# Side-chain requirements of a nanobody against a YqgE/AlgH family protein

The site addressed here, on a YqgE/AlgH family protein from Chitinophagaceae, mixes aromatic and aliphatic surface with loops bearing charged side chains and backbone polar groups. A binder has to cover the nonpolar surface while providing partners for the polar groups it shields from water. All structures and outcomes below are computed predictions, and none comes from a binding experiment.

Target sequence: MENASSLGKIIISTPDNNDPNFVQTPILLVEHNDRGAVGFVLHFPLKRNLNELSEFTHYPPIPIYIGGPVDQEHLFFLHRRPDLIDDGTHIMDGIYYAGNFQQVLMHLQDQTLTEKDIRLFIGYAGWDPQQLEDEIKEGSWMVSEHPASYVFDYAQASNKV

Starting nanobody (VHH): QVQLVESGGGLVQAGGSLRLSCAASGSTSSIQIMGWYRQAPGKQREVVATSDILGLPSYADSVKGRFTISRDNDKNTVDLQMNNLKPEDTADYYCRAVTLDRSPKIYAYWGQGTQVTVSS

Residues are numbered sequentially along each chain, not by an antibody scheme. Substitutions are always in the binder, and target residues are marked as such. Each design is made from and compared with the baseline, the best design so far, which is initially the starting nanobody.

## CDR3 and its neighbors at the interface

L54N in CDR2 together with A108S in CDR3 ranks far lower than the baseline. Originally, L54 only grazes target L46 and L53, while the backbone of A108 hydrogen-bonds to that of target N21. The variant cannot be placed reliably on the target, so no new contacts are available to explain the drop. Neither substitution can be singled out, and neither is kept.

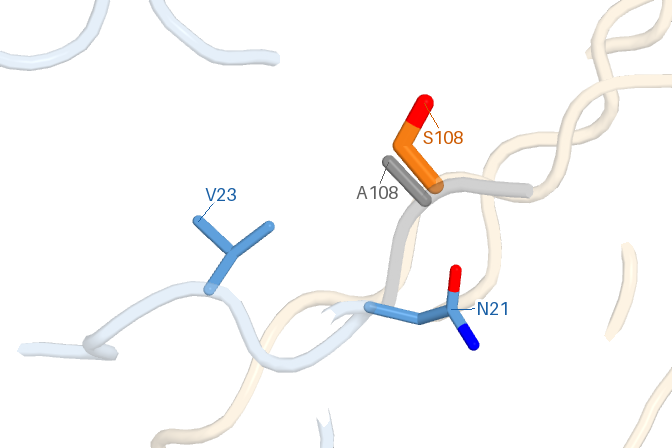
A108S is shown near target N21 and V23, with the variant laid onto the baseline pose, the old side chain in gray, the new one in orange and target residues in blue. Here and below, any dashes link polar atoms that lie close in one sampled model; only those that persist from model to model count as bonds in the text.

The CDR3 pair R96H and Y107D is predicted to be damaging. R96 hydrogen-bonds to the backbone of target K160 and V161, whereas the shorter histidine hardly reaches V161. Y107 lies against target D19, N21 and F22, but aspartate keeps only the N21 packing and brings a negative charge close to D19. Lost hydrogen bonds, lost aromatic packing and repulsion could all contribute, and new packing by binder I33 and L54 does not make up the deficit.

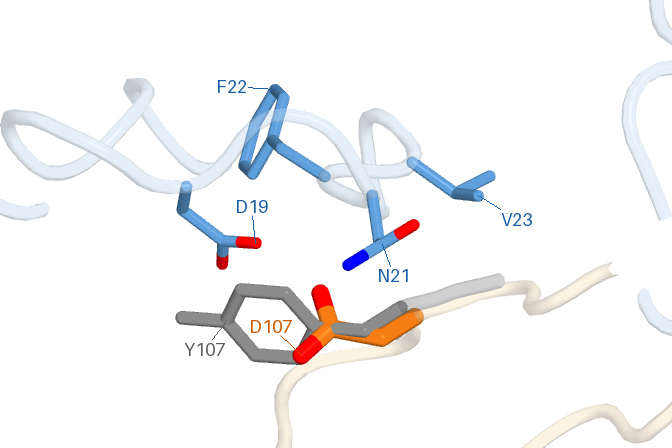
Y107D is shown with target D19, N21, F22 and V23.

With L54E and P104L, the nanobody is less likely to bind, by the model. Position 54 stays peripheral, now brushing target R48. In CDR3, leucine meets the same nonpolar pocket as proline, formed by target I27, P69, A125, W127 and W141, but binder R102 loses its contact with target P69. The larger side chain may disturb the loop, although the glutamate could also be responsible.

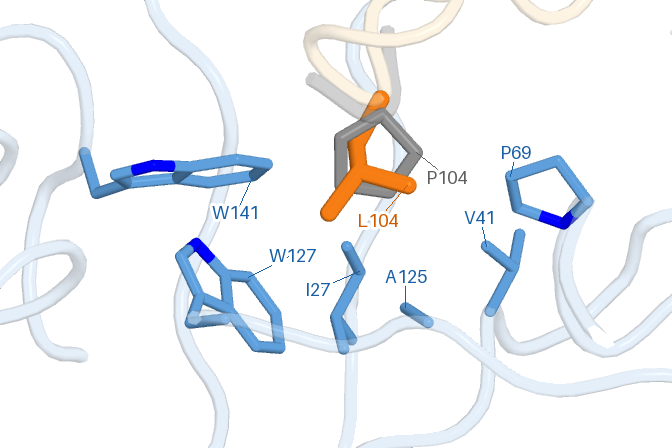
P104L is shown among target I27, V41, P69, A125, W127 and W141.

Combining Q32Y in CDR1 with S103M in CDR3 is computed to be strongly unfavorable. Tyrosine preserves the glutamine's hydrogen bond to target Q72 but trades packing against target F44 for I66 and Q72. Methionine, like serine, only skims the surface around target W127, E135 and W141, and binder R102 again leaves target P69. Losing the F44 contact may matter, but the design does not separate the two substitutions.

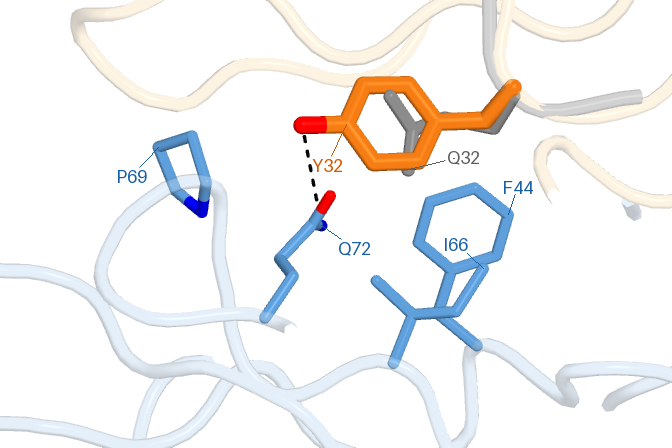
Q32Y is shown with target F44, I66, P69 and Q72.

I33F in CDR1 is predicted to be tolerated, with no clear gain. Isoleucine sits at the fringe of target F44 and P45, whereas phenylalanine rests against target F44 and V161. Binder L54 also settles against target L46. Extra nonpolar contact here apparently adds little, and the starting nanobody remains the baseline.

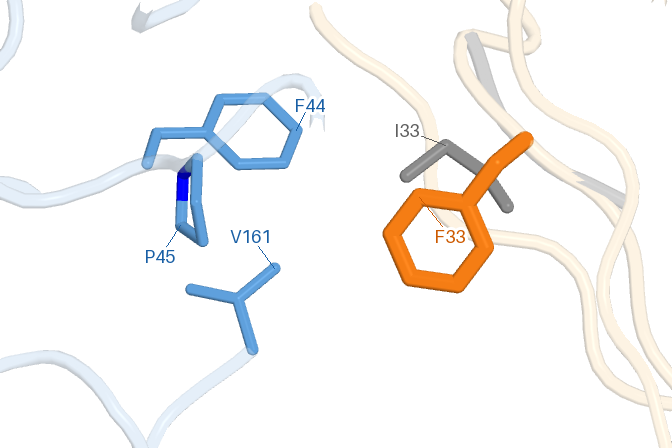
I33F is shown beside target F44, P45 and V161.

## CDR3 position 105 and the target backbone

K105P makes the design much less likely to bind, by the model. Lysine lies along target S13 and F22 and hydrogen-bonds to the backbone of target T14. Proline retains the packing but cannot donate a hydrogen bond, and its ring restricts the main chain. Binder R102 and P104 both lose target P69, and P104 also loses target W127. Meanwhile, R102 gains a salt bridge to target D128 and binder S103 a hydrogen bond to target Q131, which suggests a loop rearranged at a net cost.

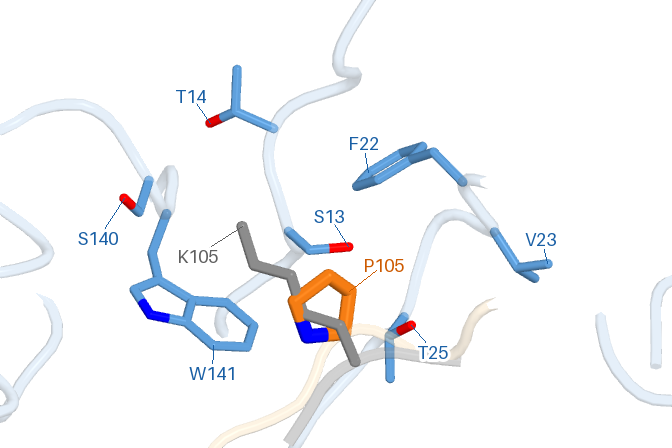
K105P is shown with target S13, T14, F22, V23, T25, S140 and W141.

K105R makes the design more likely to bind, by the model. Arginine keeps the packing against target S13 and F22 and the bond to T14, and adds a hydrogen bond to the backbone of target S140. Its long side chain ends in a broad guanidinium donor, which plausibly lets it bridge separate target loops. Binder I33 also picks up target I66. This design becomes the baseline.

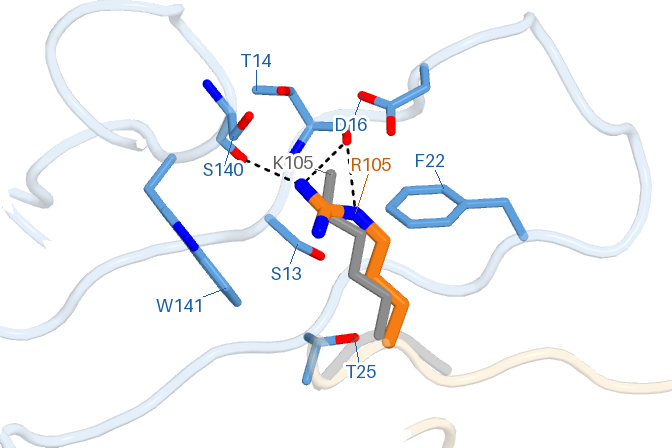
K105R is shown with target S13, T14, D16, F22, T25, S140 and W141.

## The CDR2 edge and the flanks of CDR3

L56F in CDR2 ranks about level with the new baseline. Leucine contacts target R48 through packing and a backbone hydrogen bond. Phenylalanine keeps the packing and extends to target L53, and binder I33 gains target F44. However, the hydrogen bond disappears, as does the salt bridge from binder D52 to target R48. The gains and losses may cancel, and the baseline is unchanged.

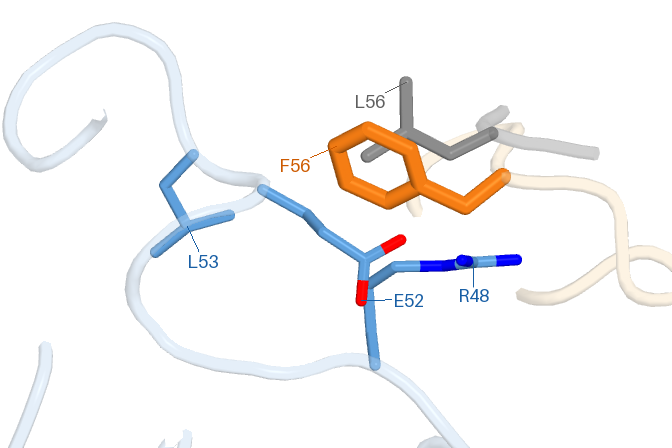
L56F is shown near target R48, E52 and L53.

Together, V98T and Y107K in CDR3 are predicted to be severely damaging. Threonine meets target F44 as valine does, though with a polar hydroxyl in place of a methyl. Lysine forms a salt bridge with target D19 but gives up the tyrosine's contact with target F22. The pose shifts, separating binder P104 from target P69 and binder R105 from target S13 and S140. Both designs that put a charge at 107 thus lose F22 and rank lower. This suggests that the ring matters more than charge pairing, although each carries another substitution.

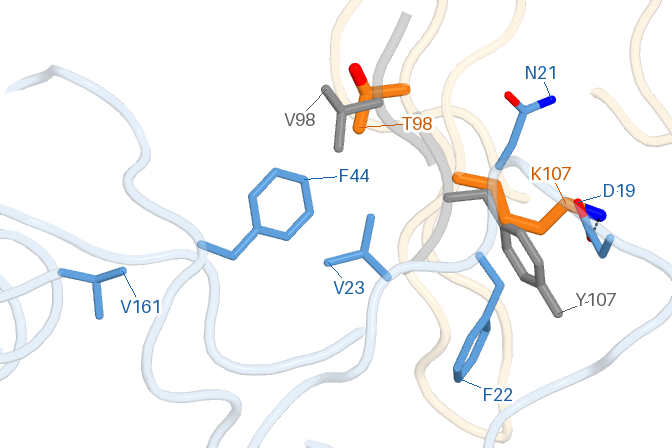
Y107K and V98T are shown with target D19, N21, F22, V23, F44 and V161.

Together, L56F and S58D in CDR2 are predicted to be advantageous. F56 again rests on target R48 without the backbone hydrogen bond, and the salt bridge from binder D52 is again lost. Position 58 exchanges a glancing contact with target R48 for one with K47, while binder I33 moves from target I66 to F44. Because L56F alone is neutral, the gain points to S58D, at least alongside F56. The direct contacts do not explain it, though general attraction between aspartate and this basic edge is plausible. Both substitutions join K105R in the baseline.

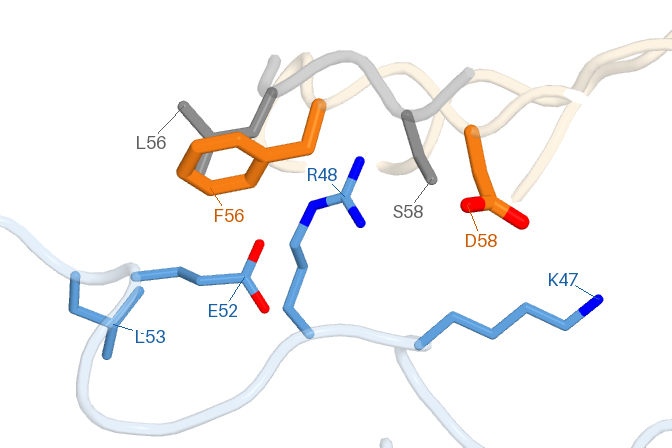
L56F and S58D are shown with target K47, R48, E52 and L53.

## The CDR3 tip and the CDR2 backbone

S103T in CDR3 leaves the design about as likely to bind, by the model. Serine and threonine both make only marginal contact with target W127, E135 and W141, so the added methyl probably has little to engage. Binder L100 gains target V41, while binder R105 loses target F22. The substitution is not carried forward.

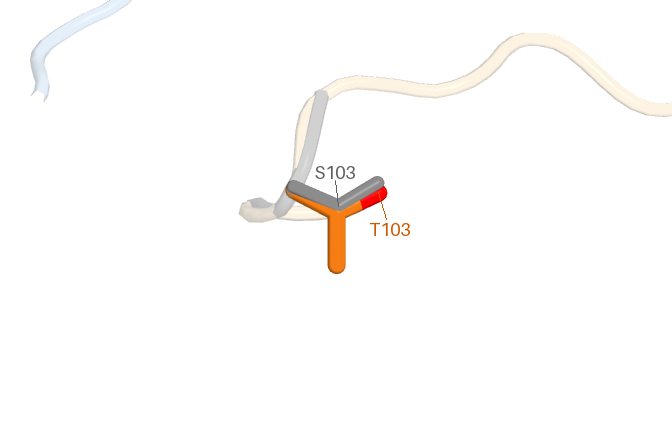
S103T is shown with no target residue close enough to be drawn.

P57T in CDR2 is computed to be neutral. The backbone hydrogen bond to target R48 persists, suggesting that it does not depend on the proline ring. Binder L54 gains packing against target L46 and I122 without a clear benefit, and the baseline stands.

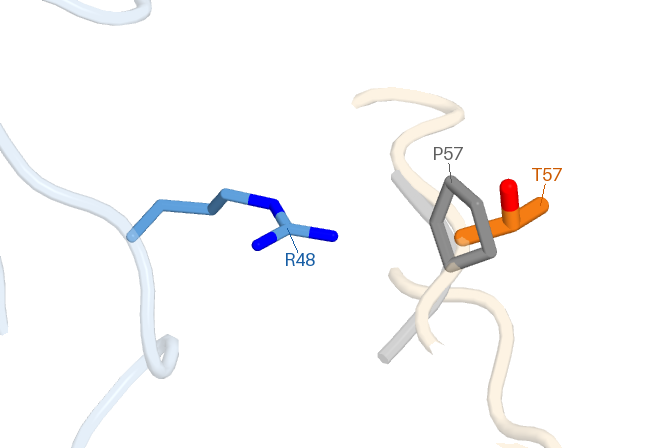
P57T is shown next to target R48.

L100I in CDR3 ranks lower than the baseline. Leucine fits against target F44, G68 and P69, whereas isoleucine misses G68. Nearby, binder P104 loses target P69, R105 loses target S13, and I106 loses a backbone hydrogen bond to target T25. Since these side chains are isomers, shape is the likely cause: branching closer to the backbone may unsettle the loop. New contacts from binder L54 to target I122 and from D58 to target K47 do not compensate.

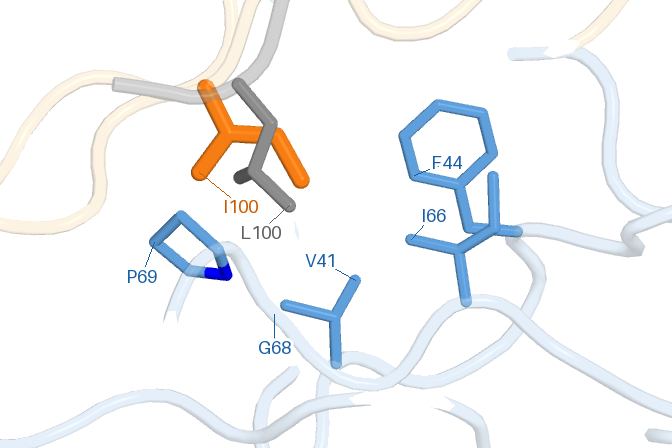
L100I is shown with target V41, F44, I66, G68 and P69.

Pairing P57T with S103T is predicted to be tolerated, as each is alone. T57 retains the backbone bond to target R48, and T103 stays at the margin of the site. The indirect changes echo those of the single substitutions, with binder L54 gaining target L46 and I122 and binder R105 losing target F22. With no joint benefit, the pair is not adopted.

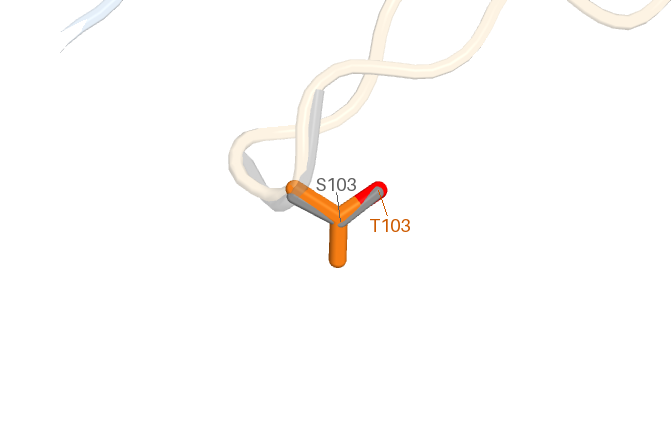
S103T from the paired design is shown with no target residue near enough to be drawn.

P104G in CDR3 ranks about the same as the baseline. Glycine gives up the proline's packing in the nonpolar pocket and only grazes target I27, V41 and A125, while binder R105 loses packing against target S13 and F22. In exchange, binder R102 lies against target G126 and hydrogen-bonds to its backbone. A more flexible loop may recover through these bonds what it loses in packing. Proline is retained, but appears dispensable.

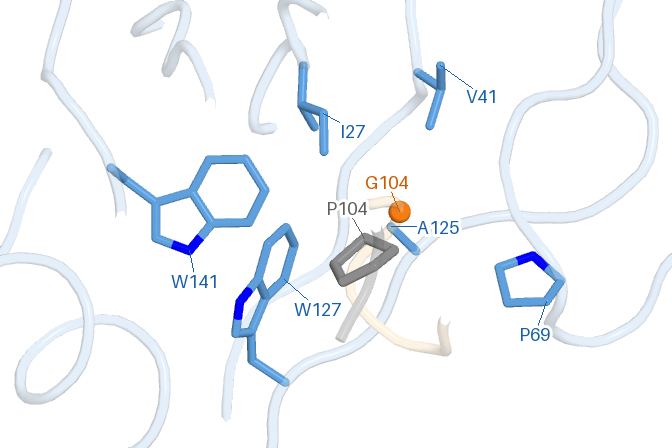
P104G is shown among target I27, V41, P69, A125, W127 and W141.

## The interface as a whole

The best design carries L56F, S58D and K105R. It ranks higher than the starting nanobody, and its interface is predicted with confidence.

Final sequence: QVQLVESGGGLVQAGGSLRLSCAASGSTSSIQIMGWYRQAPGKQREVVATSDILGFPDYADSVKGRFTISRDNDKNTVDLQMNNLKPEDTADYYCRAVTLDRSPRIYAYWGQGTQVTVSS

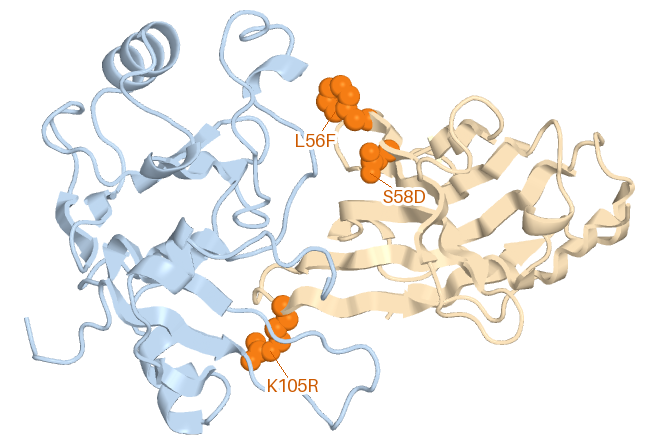
The whole final complex is shown with the target in pale blue, the binder in pale orange and the side chains that differ from the start as orange spheres.

The predictions favor an interface carried mainly by CDR3. Nonpolar V98, L100 and I106 gather around target F44, supported by Q32 and I33 of CDR1, with leucine preferred over isoleucine at 100. I106 and A108 pair with the backbone of target V23 and N21, and R96 bonds to the backbone of target V161. Position 105 is best served by a long hydrogen-bond donor, with arginine ahead of lysine and proline far behind. In CDR2, the predictions favor aspartate at 58 alongside phenylalanine at 56, near target K47 and R48.

Positions 33, 57 and 103 have some latitude, accepting phenylalanine, threonine and threonine respectively, and 104 accepts glycine as well as proline. The clearest things to avoid are proline at 105 and isoleucine at 100. Evidence from paired substitutions also argues, less firmly, against a charge in place of Y107, histidine at 96, bulkier residues at 32, 103 and 104, and more polar ones at 54, 98 and 108. Overall, the predictions favor keeping CDR3 seated and hydrogen-bonded to the target backbone over simply adding nonpolar contact.